# Side-chain chemistry at the interface between a helical minibinder and a heme utilization protein

The target was a heme utilization protein, possibly represented by a single domain. The binder was a 69-residue helical minibinder.

Target sequence: MEATMIRQAAVVLAAVGSVMAAGMAQAASFDGNWSVLLTTSKGNCDKAYRFPVLVSGGRISYAGQSGATAQGGVNPSGQVSARFARGGDTLAASGRVKGDFGMGTWQSPTRECAGSWTAEKR

Starting design: SEELEELEKLVKEIKELYKKLNEKQSEEVIEKLFDILEKVKKRFPKELKAKVLEKYGLAELFSGFIENQ

The two are predicted to dock like this:
């Protein structure tokens, strides 16, 4: 039992590594620093909120000064899927980037808010 | 002028598509928005774009669009 679990963990790590390398090489054209503007259309969240993100190897990370984290990425065709978290609050975003501009929608089940986002590469 | 009328028509269309985006996410709506925004970015003087976007309440949303070539 213990040896089988160790081998399964090693296989999973190797598979993840291979997939990540291929994805990163294909999505590098959108890499850089982005300024994201969230606009609320449903719920009582802030009307507008701007924050920075970093795209590196197609992966999105939060680049601001709060304790937020981000997961997700931008694929080579510019499709965006991301999830942000801070404490008990979560936000899911999707959309598209093209050149140095992006847009899409977001929703936060924990805040009961939703809206749209725009982004510009700096 | 013909240039101003064309720009106002495009910006009104941007405003309507952005409203649709906020009602329901749609890849078709996003693609149409990109097409029109790119057309406006490339075809009109910076000062005219800024004035018309401000007139229709879209300047904050698309400010990066106004300031890029």
């Amino acid at each position: 039992m213990e040896a089988t679990m160790i081998r399964q963990a090693a296989v999973v790590l190797a598979a993840v590594g291979s997939v990540m390398a291929a994805g990163m090489a294909q999505a590098a054209s959108f890499d850089g620093n982005w300024s994201v503007l969230l606009t609320t259309s449903k719920g009582n969240c802030d009307k507008a909120y701007r924050f920075p993100v970093l795209v590196s190897g197609g992966r999105i990370s939060y680049a601001g000064q709060s304790g937020a984290t981000a997961q997700g990425g931008v694929n080579p065709s510019g499709q965006v899927s991301a999830r942000f978290a801070r404490g008990g609050d979560t936000l899911a975003a999707s959309g598209r980037v093209k050149g140095d501009f992006g847009m899409g929608t977001w929703q936060s089940p924990t805040r009961e808010c939703a809206g749209s986002w725009t982004a510009e590469k700096r | 002028s013909e240039e101003l009328e064309e720009l106002e028509k495009l910006v009104k269309e941007i405003k309507e598509l952005y409203k649709k985006l906020n009602e329901k996410q749609s890849e078709e709506v996003i693609e149409k928005l990109f097409d029109i925004l790119e057309k406006v970015k490339k075809r009109f003087p910076k000062e005219l774009k800024a004035k018309v976007l401000e007139k229709y309440g879209l300047a904050e949303l698309f400010s990066g669009f106004i300031e890029n070539q």

Every structure and outcome below is a model's computed view of the interface, not a laboratory result.

The binder docked against target strands. The site combined an apolar patch (Leu37, Phe101, Met103), two basic residues (Arg96, Lys98) and a polar rim that included Ser41, Ser94, Thr105, Ser116 and Thr118, with the acidic Glu120 at one edge. In the starting model, helix 1 of the binder placed Tyr18 and Asn22 at target Ser116 and Leu21 on Thr105. Gln25, in the following loop, hydrogen-bonded to Ser94 and Thr105. On helix 2, Ile30 and Leu33 covered Met103, Phe34 spanned target residues 96 to 103, and Glu31 and Glu38 formed salt bridges with Arg96 and Lys98 respectively. Helix 4 contributed Glu60 against Leu37 and Phe62 against Phe101.

Each design below was compared with the reference, meaning the best design up to that point. All mutations were in the binder.

## 1. L10Y and L61F

Leu10, on helix 1, had no steady target contact. Leu61, on helix 4, made only marginal contact with target Leu37, Thr39, Phe101 and Thr118.

As I read the prediction, L10Y with L61F was a loss for binding, and the reference stayed as it was. Tyr10 still touched nothing on the target. Phe61 packed against Leu37 and Thr39, and its backbone hydrogen-bonded to Thr118, while binder Ser63 gained a hydrogen bond to Glu120. These added contacts do not explain the loss.

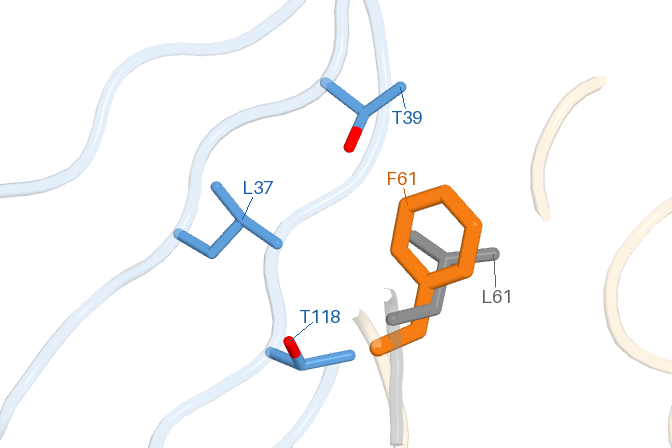
Close-up of L61F, with the old side chain in gray, the new one in orange and target residues Leu37, Thr39 and Thr118 in blue. In every panel, a dashed line is a polar contact in that particular model; the text goes by what most predictions agree on, which may be fewer bonds.

## 2. Q25W and F34Y

Gln25 hydrogen-bonded to target Ser94 and Thr105 and packed on Thr105. Phe34, on helix 2, lay across Arg96, Val97, Lys98, Phe101, Gly102 and Met103.

The predicted effect of Q25W plus F34Y on target engagement was a large reduction relative to the reference, which was kept. The model no longer settled on a trustworthy placement of the binder, so no new contacts could be read. One possible reason is the loss of glutamine's amide group at the polar rim, but the pair cannot be separated.

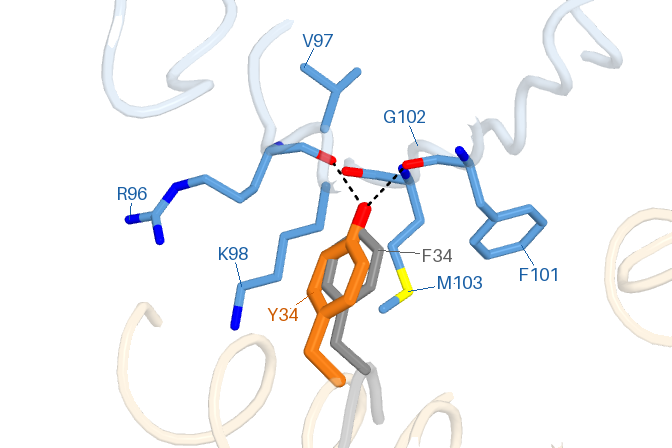
Close-up of F34Y, with target residues Arg96, Val97, Lys98, Phe101, Gly102 and Met103 drawn.

## 3. K49T and E60M

Lys49, on helix 3, had no steady target contact. Glu60, on helix 4, packed its acidic side chain against target Leu37.

Following K49T and E60M, the binder was predicted to bind the target more tightly, and this design became the new reference. Thr49 remained out of contact, while Met60 kept the packing on Leu37. Elsewhere, Glu31 added a salt bridge with Lys98 and Leu61 packed on Thr118, although Phe34 gave up Val97. An apolar methionine probably suited Leu37 better than a charged glutamate did.

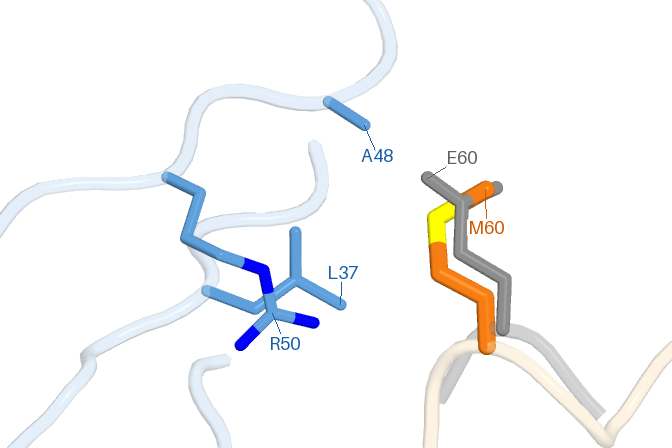
Close-up of E60M, with target residues Leu37, Ala48 and Arg50 drawn.

## 4. Y18F and L61Q

Tyr18, on helix 1, both hydrogen-bonded to and packed on target Ser116. Leu61 packed on Thr118.

Checked in silico, Y18F with L61Q looked like a wash, and the reference was retained. Phe18 still packed on Ser116 but, having no hydroxyl, lost the hydrogen bond. Gln61 exchanged its side-chain packing for a backbone hydrogen bond to Thr118, and Leu21 gained contact with Gly104. These small losses and gains may have offset one another.

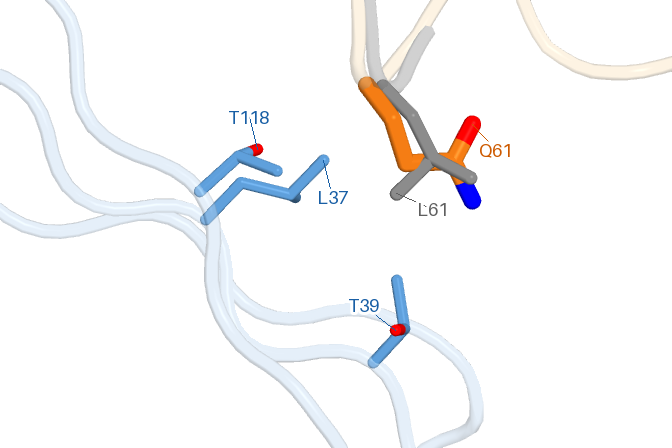
Close-up of L61Q, with target residues Leu37, Thr39 and Thr118 drawn.

## 5. Q25V and I30S

Gln25 still made its hydrogen bonds to target Ser94 and Thr105 and packed on Thr105. Ile30, on helix 2, packed on Met103.

Predicted binding after Q25V and I30S was far weaker, and the reference did not change. The model again gave no dependable pose, so the new side chains could not be assigned contacts. Valine cannot replace glutamine's hydrogen bonds, and serine offers little apolar surface to Met103. Either change, or both, could have contributed.

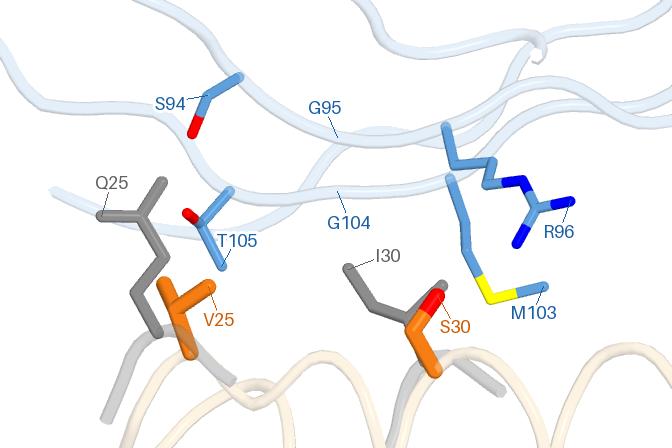
Close-up of Q25V and I30S, with target residues Ser94, Gly95, Arg96, Met103, Gly104 and Thr105 drawn.

## 6. E27L, E31W, L33I and M60Q

Three of these positions were on helix 2. Glu27 grazed target Gln79, Glu31 formed salt bridges with Arg96 and Lys98, and Leu33 packed on Met103. On helix 4, Met60 packed on Leu37.

As I read it, the combination of E27L, E31W, L33I and M60Q was a severe predicted loss for binding, so the reference stood. Leu27 packed on Ser94, Trp31 on Arg96, Ile33 on Met103 and Gln60 on Leu37. Leu21 and Phe62 also reached Met103, but Gln25 lost its hydrogen bond to Ser94. The likeliest contributor was the removal of the negative charge facing Arg96 and Lys98, though four mutations were made together.

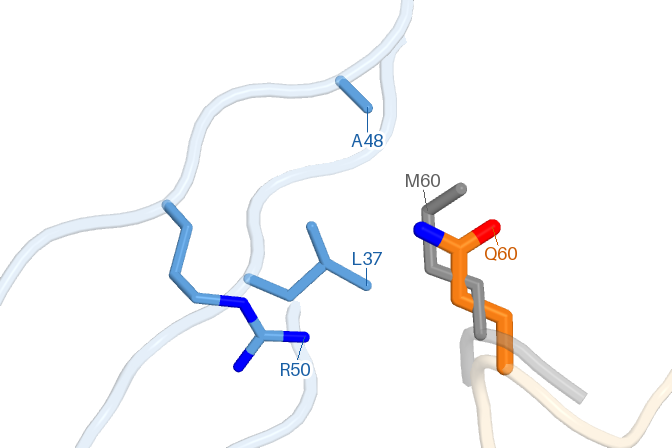
Close-up of M60Q, with target residues Leu37, Ala48 and Arg50 drawn.

## 7. Y18H and G64P

Tyr18 hydrogen-bonded to and packed on target Ser116. Gly64, near the end of helix 4, came only lightly against Phe101 and Glu120.

The predicted effect of Y18H plus G64P on target engagement was an improvement over the reference, and this design replaced it. His18 kept the hydrogen bond to Ser116 without the packing, and Pro64 packed on Glu120. Proline has more side chain than glycine and is more rigid, which may have helped, but the two contributions were not isolated.

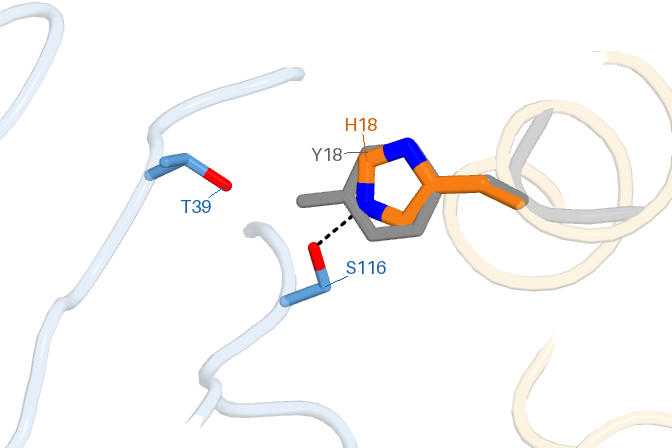
Close-up of Y18H, with target residues Thr39 and Ser116 drawn.

## 8. E31D and F65Y

Glu31 formed salt bridges with target Arg96 and Lys98. Phe65, on helix 4, packed on Phe101.

Following E31D and F65Y, the binder was predicted to bind about as tightly as the reference, which was kept. Asp31 held its salt bridge with Arg96 but lost the one with Lys98, and Tyr65 still packed on Phe101. Phe34 no longer packed on Arg96 or Gly102. Aspartate is shorter than glutamate but carries the same charge, which may be why the change cost little.

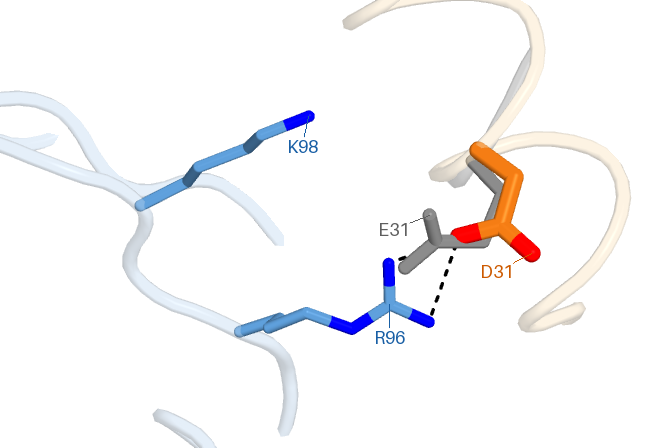
Close-up of E31D, with target residues Arg96 and Lys98 drawn.

## 9. I30M and N68F

Ile30 packed on target Met103. Asn68, in the tail after helix 4, made only slight contact with Asp100 and Glu120.

Checked in silico, I30M with N68F looked like a downgrade, and the reference remained in place. Met30 spread over Gly95, Arg96 and Met103, and Phe68 packed on Arg122. Leu21 reached Met103, Gln25 hydrogen-bonded to the backbone of Thr105, and Glu27 formed a salt bridge with Arg96. Leu61 lost its packing on Thr118. With more contacts gained than lost, the contact picture does not account for the result.

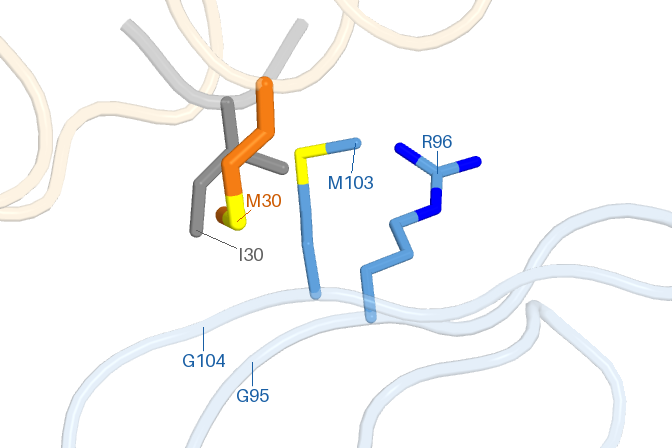
Close-up of I30M, with target residues Gly95, Arg96, Met103 and Gly104 drawn.

## 10. L21A, L33Q, F62M and P64A

Leu21 packed on target Thr105, Leu33 on Met103, Phe62 on Phe101 and Pro64 on Glu120.

Predicted binding after L21A, L33Q, F62M and P64A was far weaker, so the reference was unchanged. Ala21 scarcely reached Thr105 and Met62 had no steady contact. Gln33 still packed on Met103, and Ala64 moved onto Phe101. New contacts formed from Glu27 to Gln79, Leu37 to Met103 and Ser63 to Glu120, while Ile30, Met60 and Leu61 lost theirs. The loss of apolar and aromatic bulk is a plausible cause, but no single mutation can be blamed.

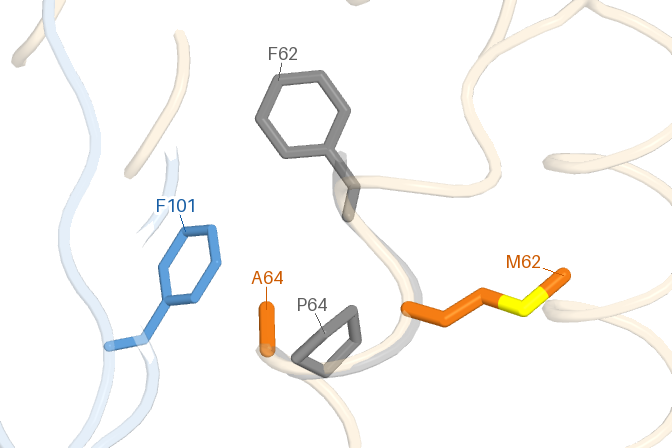
Close-up of P64A and F62M, with the old binder laid onto the new pose and target residue Phe101 drawn.

## 11. H18R and L37Y

His18 hydrogen-bonded to target Ser116. The binder's own Leu37, on helix 2, only grazed Met103.

In my reading, H18R with L37Y was a large predicted loss for binding, and the reference was kept. Arg18 made weak contact with Thr39, Ser116 and Thr118 and lost the hydrogen bond. Tyr37 packed on Phe101, and Phe34 regained Val97, but Leu61, Pro64 and Phe65 lost their respective contacts with Thr118, Glu120 and Phe101. Arginine's larger, charged side chain may have been poorly suited to this small polar spot.

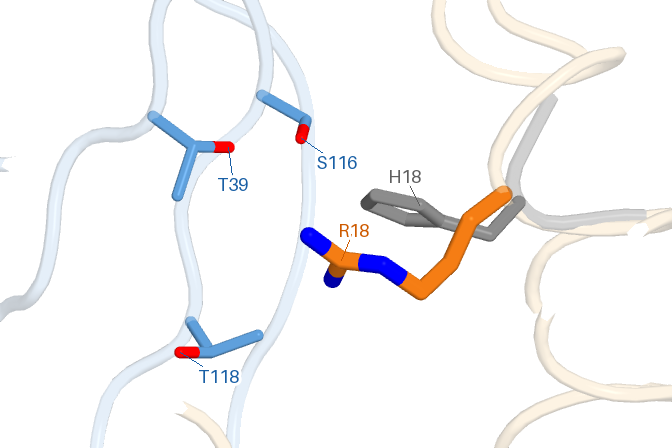
Close-up of H18R, with target residues Thr39, Ser116 and Thr118 drawn.

## 12. F34Y and L61F

Phe34 packed on target Arg96, Lys98, Phe101, Gly102 and Met103. Leu61 packed on Thr118.

The predicted effect of F34Y plus L61F on target engagement was a reduction relative to the reference, which stayed in place. Tyr34 hydrogen-bonded to the backbone of Arg96, Lys98 and Phe101 and packed on Arg96, Lys98 and Met103. Phe61 packed on Phe101, Met103 and Thr118. The interface looked richer on paper, so its contacts do not explain the loss.

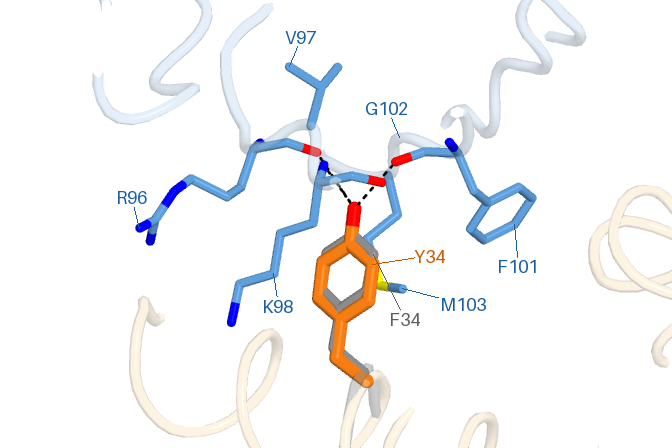
Close-up of F34Y, with target residues Arg96, Val97, Lys98, Phe101, Gly102 and Met103 drawn.

## 13. P64I and F65R

Pro64 packed on target Glu120, and its neighbor Phe65 packed on Phe101.

Following P64I and F65R, the binder was predicted to bind the target much less tightly, and the reference did not change. Ile64 still packed on Glu120. Arg65 still packed on Phe101 and added a backbone hydrogen bond to Glu120, while Phe34 regained Val97. Replacing an aromatic ring with a charged chain against Phe101 is a possible reason, although P64I may have contributed.

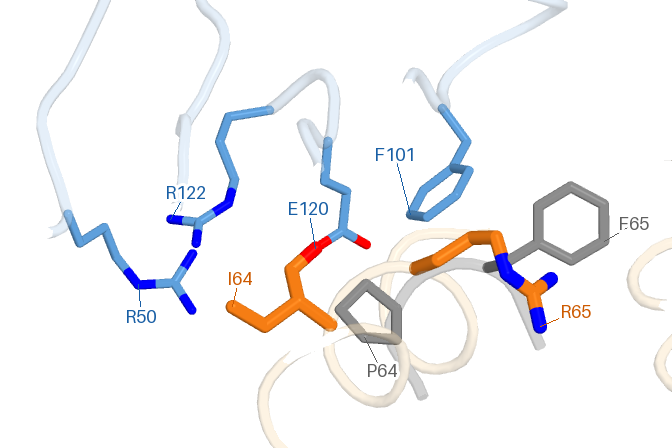
Close-up of F65R and P64I, with target residues Arg50, Phe101, Glu120 and Arg122 drawn.

## 14. N22L, F34A, L61F and F65L

Asn22, on helix 1, packed on target Ser41 and hydrogen-bonded to Ser116. Phe34 covered Arg96, Lys98, Phe101, Gly102 and Met103, Leu61 packed on Thr118, and Phe65 packed on Phe101.

Checked in silico, N22L, F34A, L61F and F65L together looked like a steep downgrade, and the reference was retained. The model found no reliable pose, leaving no new contacts to describe. Alanine is too small to replace the broad packing of Phe34, which probably mattered, but the four changes cannot be told apart.

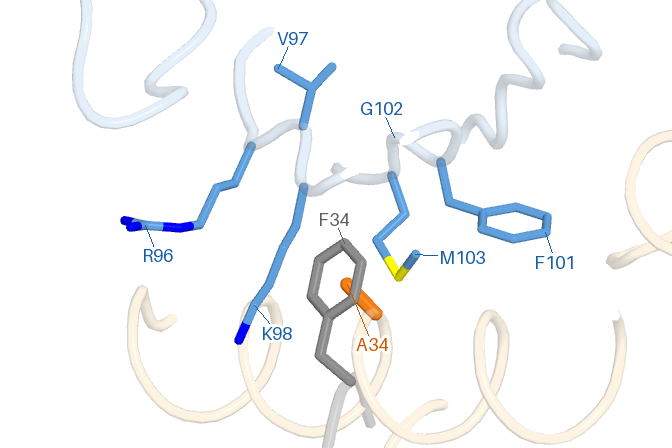
Close-up of F34A, with target residues Arg96, Val97, Lys98, Phe101, Gly102 and Met103 drawn.

## 15. L21Q and P64H

Leu21 packed on target Thr105, and Pro64 packed on Glu120.

Predicted binding after L21Q and P64H was far weaker, and the reference was kept. Gln21 still packed on Thr105 and hydrogen-bonded to the backbone of Gly104, and His64 still packed on Glu120. Phe34 regained Val97, and binder Asp35 formed a salt bridge with Lys98. Nothing in these contacts explains so large a loss.

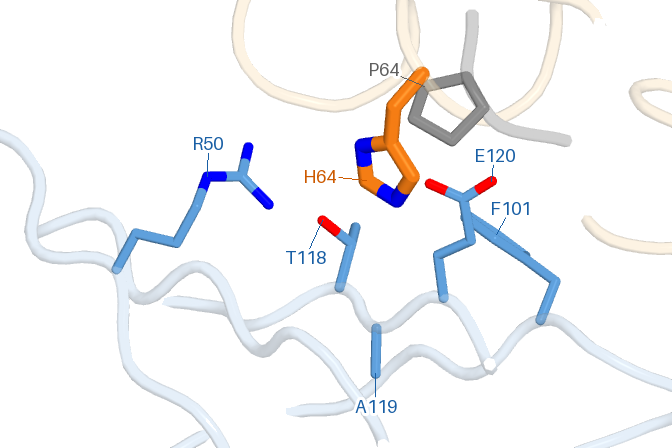
Close-up of P64H, with target residues Arg50, Phe101, Thr118, Ala119 and Glu120 drawn.

## 16. N22E, L33I, F34Y and L61Q

Asn22 packed on target Ser41 and hydrogen-bonded to Ser116. Leu33 packed on Met103, Phe34 covered Arg96, Lys98, Phe101, Gly102 and Met103, and Leu61 packed on Thr118.

As I read the prediction, N22E, L33I, F34Y and L61Q together were a gain for binding, and this design became the new reference. Glu22 kept the hydrogen bond to Ser116 and packed on both Ser41 and Ser116. Ile33 stayed on Met103. Tyr34 hydrogen-bonded to the backbone of Arg96, Lys98 and Phe101 while packing on Lys98, Phe101 and Met103. Gln61 packed on Thr118 and added a backbone hydrogen bond to it, and Leu21 reached Gly104. Added polar contacts alongside retained apolar packing may explain the gain, but the credit belongs to the group.

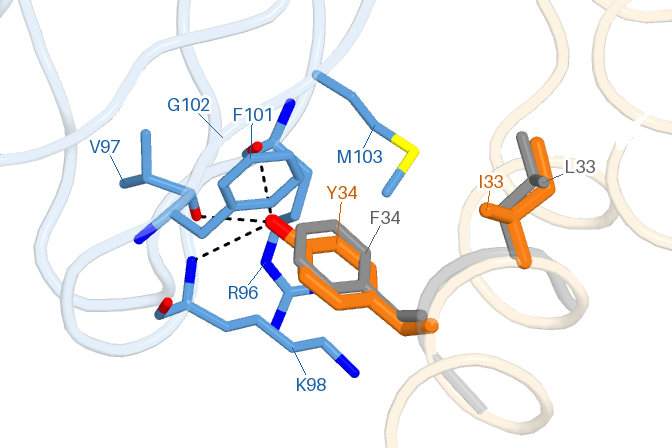
Close-up of F34Y and L33I, with target residues Arg96, Val97, Lys98, Phe101, Gly102 and Met103 drawn.

## 17. L21I and F65L

Leu21 packed on target Gly104 and Thr105, and Phe65 packed on Phe101.

The predicted effect of L21I plus F65L on target engagement was a large reduction relative to the reference, which was left unchanged. Ile21 shifted to Met103 and Gly104, giving up Thr105, while Leu65 stayed on Phe101. The binder's Leu37 also packed on Phe101, but Glu22 lost its packing on Ser41 and Ser116, and Pro64 its contact with Phe101. Leucine's lack of an aromatic ring at position 65 may have contributed, as may the altered shape at position 21.

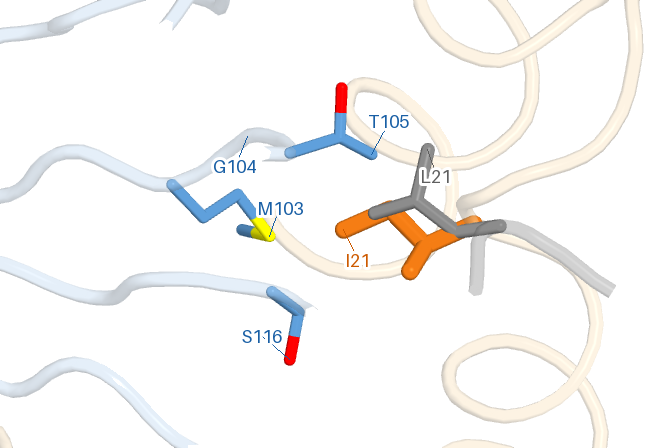
Close-up of L21I, with target residues Met103, Gly104, Thr105 and Ser116 drawn.

## The final design

The best design overall was the one carrying N22E, L33I, F34Y and L61Q on top of K49T, E60M, Y18H and G64P. It was predicted to be a large improvement on the starting design, with a confidently modelled interface.

Final design: SEELEELEKLVKEIKELHKKLEEKQSEEVIEKIYDILEKVKKRFPKELTAKVLEKYGLAMQFSPFIENQ

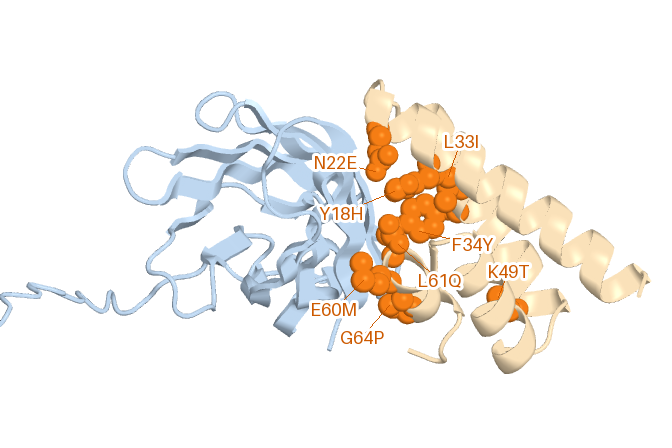
The whole final complex, with the target in pale blue, the binder in pale orange and the side chains that differ from the start shown as orange spheres.

## What this target wants from a binder

The predictions favored an apolar and aromatic core over Phe101 and Met103, held by binder positions 30, 33, 34, 62 and 65. Position 34 appeared to need a large aromatic ring. Tyrosine was part of the final design, but it also appeared in two losing combinations, so its benefit depended on context or on its partners. At position 65, tyrosine was tolerated, whereas arginine and leucine appeared only in designs with large losses.

Position 31 favored an acid facing Arg96 and Lys98: aspartate was tolerated, and tryptophan came with a large loss. Methionine at position 60 suited Leu37 better than glutamate, apparently because it is uncharged and apolar.

The polar rim favored modest polar groups. Histidine at 18 and glutamate at 22 both served Ser116 in the final design, while arginine at 18 came with a large loss. Gln25 was best left alone, since designs with tryptophan or valine there lost their dependable pose. Leu21 and Pro64 also seemed worth keeping, as every later replacement accompanied a large loss, though always with other mutations. At position 61, glutamine was acceptable and phenylalanine never appeared in a winning design.

The main things to avoid were lost aromatic bulk over Phe101, lost negative charge near Arg96 and Lys98, and the assumption that more contacts mean stronger predicted binding. Several designs gained contacts and still fared worse.